The surface covered by the binder on the bacterial ribonuclease VapC is built from helices and neighbouring loops, with a mixture of aromatic, aliphatic, polar and charged side chains.

Target sequence: MIVADTNVIAYLLIPSPFTEMAEQLYTQDTEWVAPALWRSEFRNVLSLYMRRSLLSLDQAVALQEEAEDLLRGNEYDVVSADVLALSRDSGCSAYDCEFVVLARFLGVPLVTADRRLARAFPQYARPLETAAG

Starting nanobody (VHH): EVQLVESGGGLVQPGGSLTLSCAASGFTIDDSVLAWYRQAPGKKRELVAGITDSGRTNYADSVKGRFTISRDNAKNSVYLQMNSLRAEDTAVYYCAASDPSGSVSPLLAYWGQGTLVTVSS

In silico complex, binder last:
């Protein structure tokens, strides 16, 4: 079980420089969990890709459905006070802190392609390149 | 203002070589994932090559062994060396970069305007 950052979910499902690493991570651990915020973040990724003419609306809808199937039953709410305390203490965004708070609560690593986030929380977060290898 | 500016496109004969350059401004590429995409007429934009902030590379099968992506963080630039060019490599080539500063930002948030590569005899 891992907490997957939205960027890792996106790399798995949308061809990108990290897709092969995200696929390797998935073969190692098929139980990905995320805070419910991931849905809104993933929609935002798809929205930008449509504006860039990388995806049609039909393709974006299909990708969102595939991602929601992947995370079915593995979405969590996080305690707002814990998120806000961690954000205050770390200087990281509340969005990022949702993923870290969830990883801490479940006792499992957060895997992220954002190396800045991984450096900020080395006890909870692992870079995708390290986790996949 | 964030910008990516591609250069080095042009007309080349089959079997020839070109080097594409992409200069970034308004941010530093040190923590960015960088990629080259291309779009031929009537086709979808496709990944050509990618390079991570740690320097790990990947390539589309159609360009493996012919193209090399590299980055120069000191010059804030990414390059695509294209060798053994074929007619099917004719496309507009785009540079793209991740935004290292935000978790809710799109994975490839910054895009250049493109540079045309034409391979014909």
């Amino acid at each position: 079980m891992i907490v997957a950052d939205t960027n890792v979910i996106a790399y798995l499902l949308i061809p990108s420089p990290f897709t092969e690493m995200a696929e390797q991570l998935y073969t190692q651990d098929t139980e990905w969990v995320a805070p419910a915020l991931w849905r809104s973040e993933f929609r935002n990724v798809l929205s930008l890709y449509m504006r860039r003419s990388l995806l049609s609306l039909d393709q974006a809808v299909a990708l969102q459905e595939e991602a929601e199937d992947l995370l079915r039953g593995n979405e969590y709410d996080v305690v707002s006070a814990d998120v806000l305390a961690l954000s205050r203490d770390s200087g990281c965004s509340a969005y990022d802190c949702e993923f870290v708070v969830l990883a801490r609560f479940l006792g499992v690593p957060l895997v992220t392609a954002d190396r800045r986030l991984a450096r900020a929380f080395p006890q909870y977060a692992r870079p995708l390149e390290t986790a996949a290898g | 203002e964030v910008q990516l500016v591609e250069s080095g496109g042009g007309l080349v004969q089959p079997g020839g070589s070109l080097t594409l350059s992409c200069a970034a401004s308004g941010f530093t590429i040190d923590d960015s994932v960088l990629a080259w995409y291309r779009q031929a007429p009537g086709k979808k934009r496709e990944l050509v090559a990618g390079i991570t902030d740690s320097g790990r590379t990947n390539y589309a099968d159609s360009v493996k062994g012919r193209f090399t992506i590299s980055r120069d963080n000191a010059k804030n630039s990414v390059y695509l060396q294209m060798n053994s060019l074929r007619a099917e490599d004719t496309a507009v080539y785009y540079c793209a970069a991740s935004d290292p500063s935000g978790s809710v930002s799109p994975l490839l948030a910054y895009w250049g305007q493109g540079t045309l590569v034409t391979v014909s005899s």

Numbering runs sequentially along each chain, without an antibody scheme. All structures and outcomes here were predicted by a model, and none was measured. Each step mutated the working design, the best so far, beginning with a nanobody that could not be placed confidently on the target.

## Step 1: Adjacent CDR3 residues

S103G and V104I rendered the binder no more or less sticky in the prediction. Neither version had a reliable pose to interpret, and the starting design stayed.

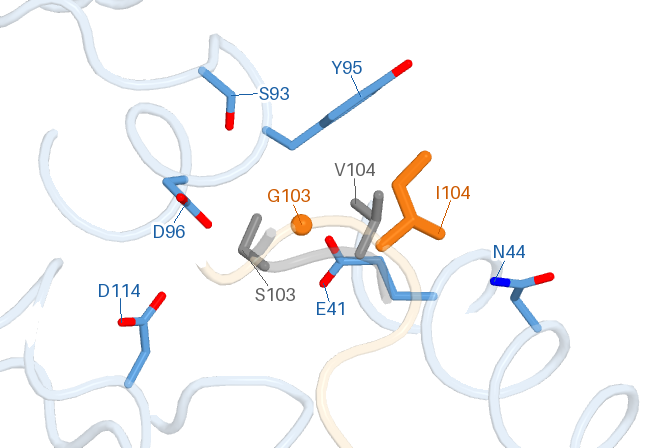
S103G and V104I, with old side chains gray and new ones orange, near target Glu41, Asn44 and Asp114 in blue. Only one of the repeated predictions is pictured each time, with dashes for its possible hydrogen bonds; the discussion ignores those that don't recur across predictions.

## Step 2: CDR1 and CDR3

L34N with S101R was predicted to be binding-neutral. An amide in CDR1 and a positive charge in CDR3 left the placement uncertain, and neither was kept.

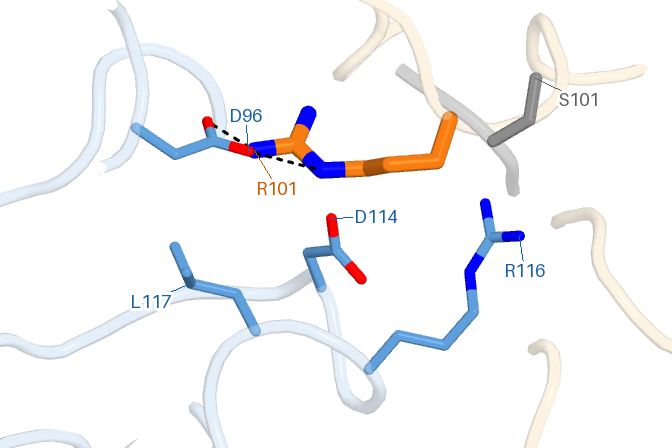
S101R near target Asp96, Asp114 and Arg116.

## Step 3: Charge and flexibility

Given S101D and P106S, the model expected improved binding. A credible pose emerged, in which binder Asp101 formed a salt bridge with target Arg116 and binder Ser106 grazed target Asp114. Charge pairing may have anchored CDR3, or losing proline may have freed its backbone. Both mutations entered the working design.

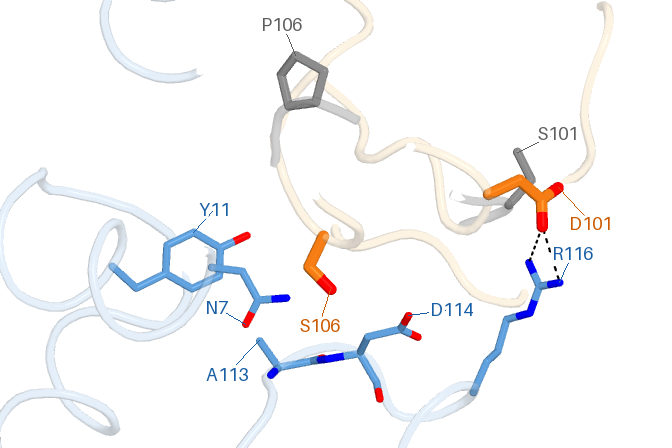
S101D and P106S near target Tyr11, Asp114 and Arg116, with the old binder laid onto the new pose.

## Step 4: Nonpolar swaps

With P100L and V104A applied, predicted binding was reduced. Binder Pro100 had rested against target Arg116, and binder Val104 against target Thr6, Glu41 and Val45. The pose became uncertain, obscuring each mutation's part, and the pair was dropped.

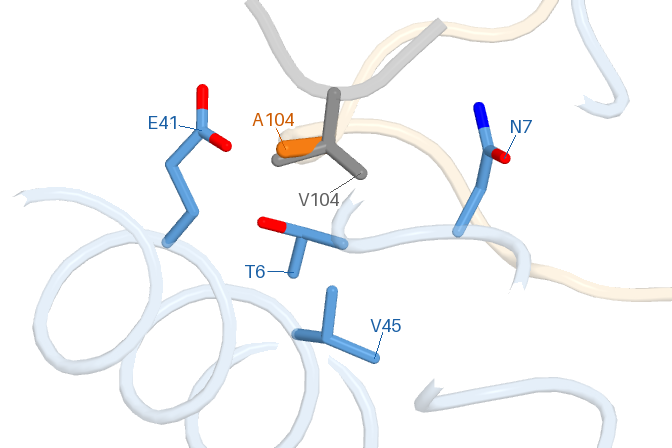
V104A near target Thr6, Glu41 and Val45.

## Step 5: CDR2 and CDR3

S54R, D101Q, L107M and L108I made the modelled binder far less sticky. Binder Ser54 had hydrogen-bonded to target Glu129, and binder Leu107 had leaned on target Val45 and Tyr49, while its neighbour Leu108 made only glancing contact. No dependable pose remained, perhaps partly because glutamine could not replace the Asp101 salt bridge. All four were discarded.

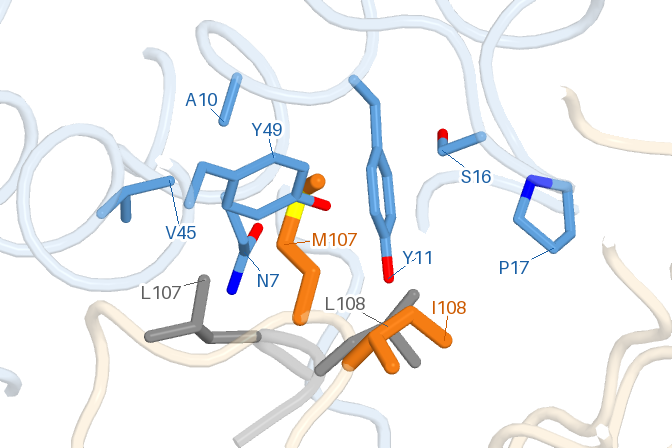
L107M and L108I near target Pro17, Val45 and Tyr49.

## Step 6: Along CDR3

Together, S98Y, V104A, S105T and A109P were a predicted gain for binding and were carried forward. The pose shifted, and binder Tyr98 lay against target Pro17 and Phe18, where serine had made no lasting contact. In the binder, Ala104 and Thr105 touched the target only lightly, giving up valine's packing and serine's backbone hydrogen bond, and Pro109 lost alanine's faint contacts.

Binder Ala35, Asp101 and Leu108 gained packing on target Pro17, Arg116 and Leu48 respectively, while binder Asp31 lost its salt bridge to target Arg119. Ring-against-ring packing by tyrosine plausibly helped, although no mutation was isolated.

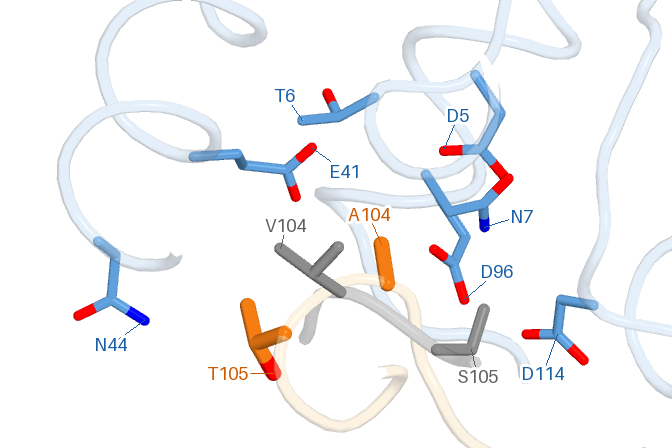
V104A and S105T near target Asn7, Glu41 and Asn44.

## Step 7: Lysine and phenylalanine

Given N58K and L108F, the model expected diminished binding, so the pair was set aside. In CDR2, Lys58 traded asparagine's hydrogen bond to the target's Pro17 backbone for a salt bridge with target Glu20, possibly a poor exchange. Binder Phe108 retained leucine's contacts with target Leu48 and Tyr49 but lost Arg52.

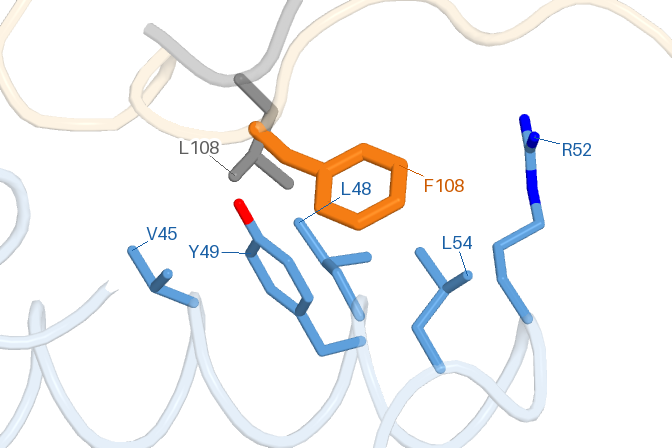
L108F near target Leu48, Tyr49 and Arg52.

## Step 8: Leucine in, leucine out

With P100L and L107A applied, computed binding was reduced, and the working design stood. Binder Leu100 preserved the backbone hydrogen bond with target Arg115 and reached target Phe18. Binder Ala107 still met target Asn7 and added Val45. These contacts did not explain the decline.

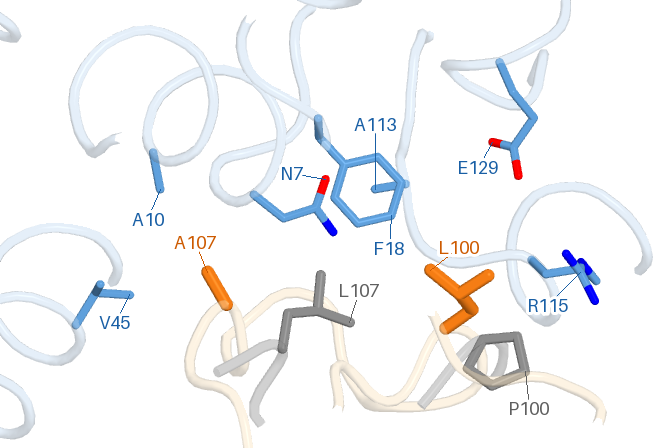
P100L and L107A near target Asn7, Phe18, Val45 and Arg115.

## Step 9: Neighbouring leucines

L107A and L108F rendered the binder stickier in the model, and both were adopted. Binder Ala107 nestled against target Asn7, Tyr11 and Val45, where leucine had engaged only Asn7. Binder Phe108 covered target Leu48, Tyr49 and Arg52, as leucine had.

A small residue beside a broad ring may have fitted these helices more closely. Each mutation had lost with a different partner, suggesting that N58K and P100L were the liabilities, or that these two needed each other.

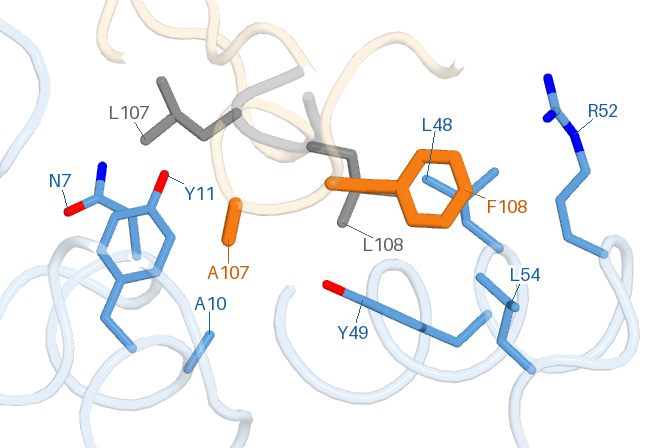
L107A and L108F near target Tyr11, Leu48, Tyr49 and Arg52.

## Step 10: Branched side chains

P100L with A107V was a predicted loss for binding and was not kept. Binder Leu100 again reached target Phe18, and binder Val107 added target Ala10 and a backbone hydrogen bond to Tyr49. However, binder Ser106 lost its backbone hydrogen bond to target Tyr11, and binder Ala104 its packing on target Glu41. The extra bulk may have displaced neighbouring residues.

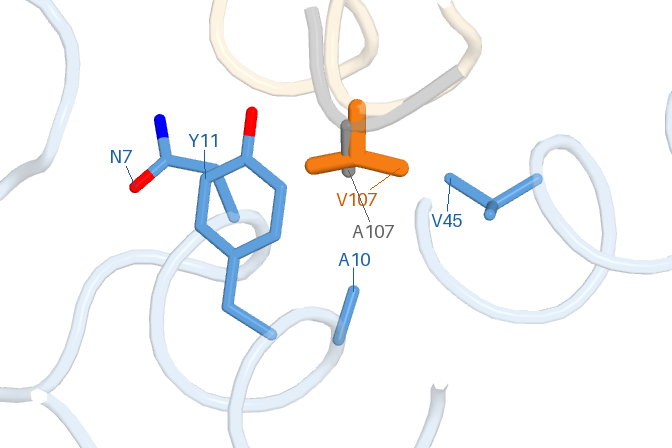
A107V near target Asn7, Ala10, Tyr11 and Val45.

## Step 11: Aromatic to aliphatic

Given Y98V and F108I, the model expected greatly diminished binding. Binder Tyr98 had spanned target Tyr11, Ser16, Pro17 and Phe18, while binder Phe108 covered the helix bearing target Tyr49. Smaller, branched replacements probably could not fill those surfaces. The variant lacked a trustworthy pose and was dropped.

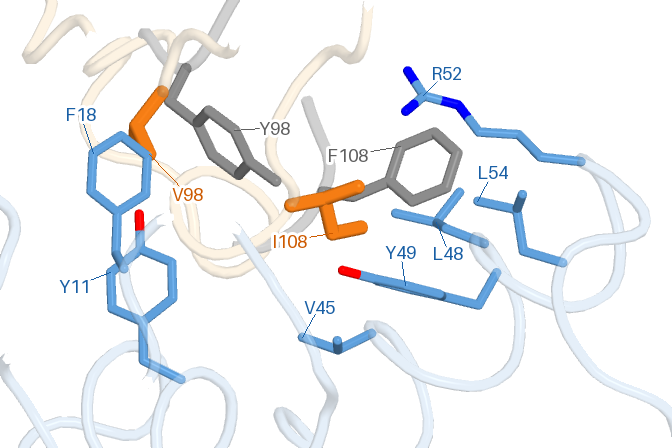
Y98V and F108I near target Tyr11, Phe18, Leu48 and Tyr49.

## Step 12: Charge and size

With D101I and F108A applied, predicted binding fell sharply, and neither was retained. Binder Asp101, although close to the like-charged target Asp114, had packed against target Arg116 and paired with Arg119. Isoleucine merely brushed Arg116. Binder Ala108 fell short of target Arg52, and binder Pro100 lost its backbone hydrogen bond. Lost charge pairing and thinner packing may both have mattered.

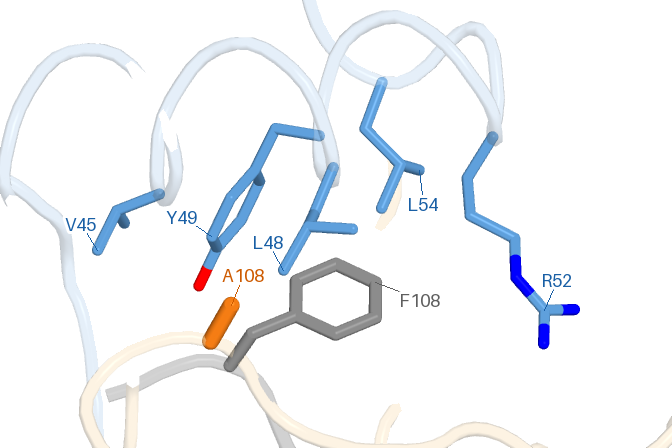
F108A near target Leu48, Tyr49 and Arg52.

## Step 13: Within CDR1

V33L and A35Y left the modelled binder much less sticky and were rejected. Binder Val33 and Ala35 had both sat against target Pro17, with valine also meeting Phe18. The variant could not be placed reliably, possibly because larger side chains crowded this target loop.

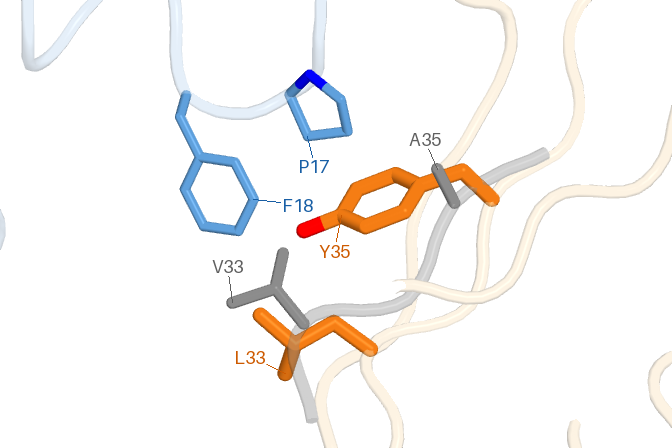
V33L and A35Y near target Pro17 and Phe18.

## Step 14: Two serines

S103G with S106A was a computed gain for binding and joined the working design. Binder Gly103 skimmed target Asp114, as serine had, and also Asn7. Binder Ala106 kept the hydrogen bond to target Tyr11, which used its backbone and needed no serine hydroxyl. Binder Ala107 lost its packing on target Asn7, so the contacts offered no clear reason for the gain.

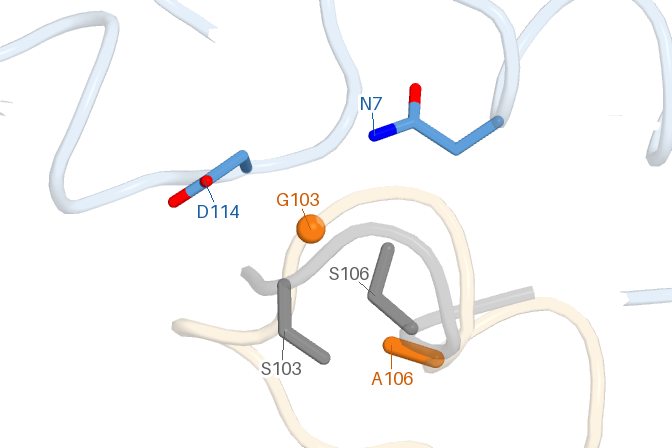
S103G and S106A near target Asn7 and Asp114.

## Step 15: Redistributing rings

Given N58Y, Y98A, P100A and F108P, the model expected far weaker binding, and none was kept. Binder Tyr58 lay on target Ser16 and Pro17 without asparagine's hydrogen bond, and binder Ala100 lost the bond to target Arg115. Binder Ala98 and Pro108 made no stable contact. The pose shifted, and new framework contacts through binder Tyr37 and Lys44 apparently could not compensate.

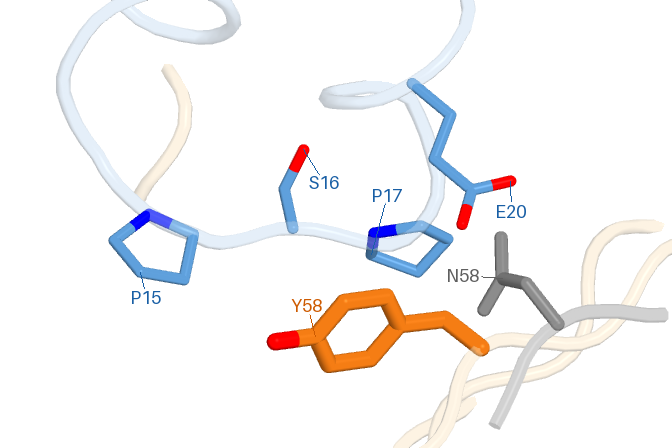
N58Y near target Ser16, Pro17 and Glu20.

## Step 16: Valine and isoleucine

With A107V and F108I applied, predicted binding was reduced, leaving the working design unchanged. Binder Val107 added target Asn7 and Ala10, but binder Ile108 no longer reached target Arg52. Backbone hydrogen bonds from binder positions 106 and 107 to target Tyr11 and Tyr49 disappeared, perhaps outweighing the added packing.

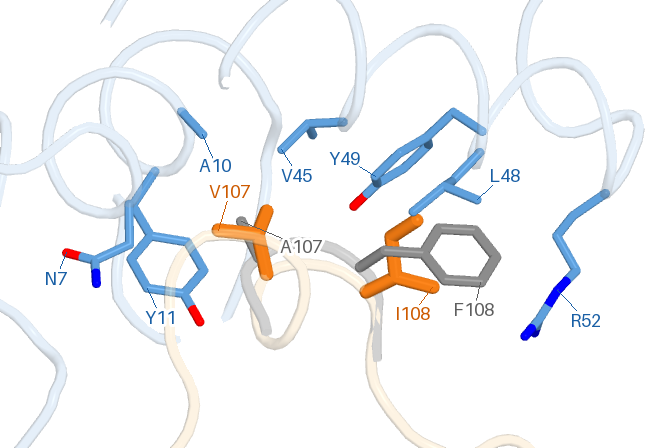
A107V and F108I near target Ala10, Tyr11, Tyr49 and Arg52.

## Step 17: Serine and tryptophan

Y98S and F108W made the binder far less sticky in the prediction and were discarded. No convincing pose remained. Serine removed the ring that had met target Pro17 and Phe18, and tryptophan may have been too large beside target Tyr49, but their effects could not be separated.

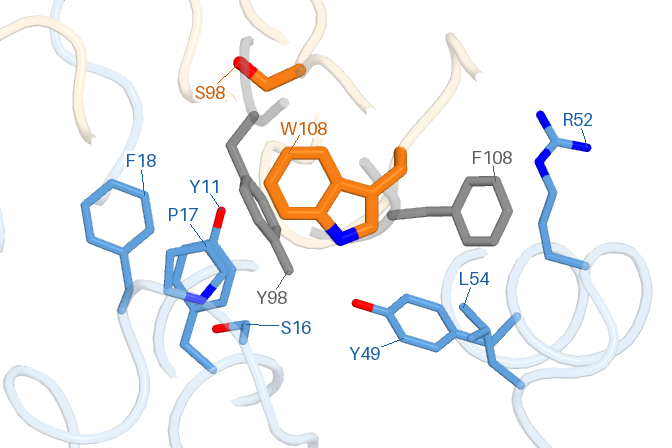
Y98S and F108W near target Pro17, Phe18, Tyr49 and Arg52.

## Step 18: Asparagine and isoleucine

G103N with F108I was a large predicted loss for binding and was not adopted. Binder Asn103 lost glycine's light contacts, while binder Ile108 met target Val45 and Leu48 but left Tyr49 and Arg52. Binder Ala104 and Thr105 also lost packing, suggesting a disturbance along CDR3.

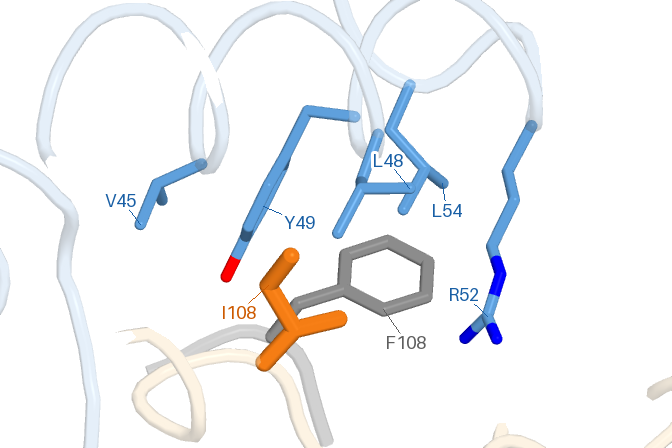
F108I near target Val45, Leu48, Tyr49 and Arg52.

## What the predictions favored

The best design came from step 14, with a confident modelled interface and far better predicted binding than the start. It carried S98Y, S101D, S103G, V104A, S105T, P106A, L107A, L108F and A109P, all in CDR3.

Final sequence: EVQLVESGGGLVQPGGSLTLSCAASGFTIDDSVLAWYRQAPGKKRELVAGITDSGRTNYADSVKGRFTISRDNAKNSVYLQMNSLRAEDTAVYYCAAYDPDGGATAAFPYWGQGTLVTVSS

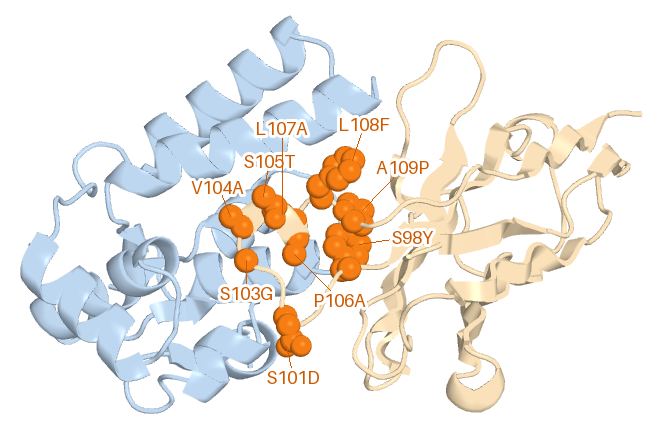
The final complex, with the target pale blue, the binder pale orange and side chains that differ from the start as orange spheres.

The predictions favored two aromatic residues on the binder: Tyr98 against target Tyr11 and the Ser16 to Phe18 stretch, and Phe108 across target Leu48, Tyr49 and Arg52. Between them, they favored binder Pro100, backbone-bonded to target Arg115, and an acidic Asp101 facing target Arg116 and Arg119. Small residues suited binder positions 103, 104, 106 and 107, with the last two hydrogen-bonding through their backbones to target tyrosines. Around target Pro17, the preferred binder kept compact Val33 and Ala35 and the hydrogen-bonding Asn58.

The predictions disfavored replacing either aromatic residue, neutralizing Asp101, putting leucine at position 100, and enlarging the binder residues around target Pro17 or Ala107 in CDR3. Because mutations always came in groups, each of these preferences remains an inference.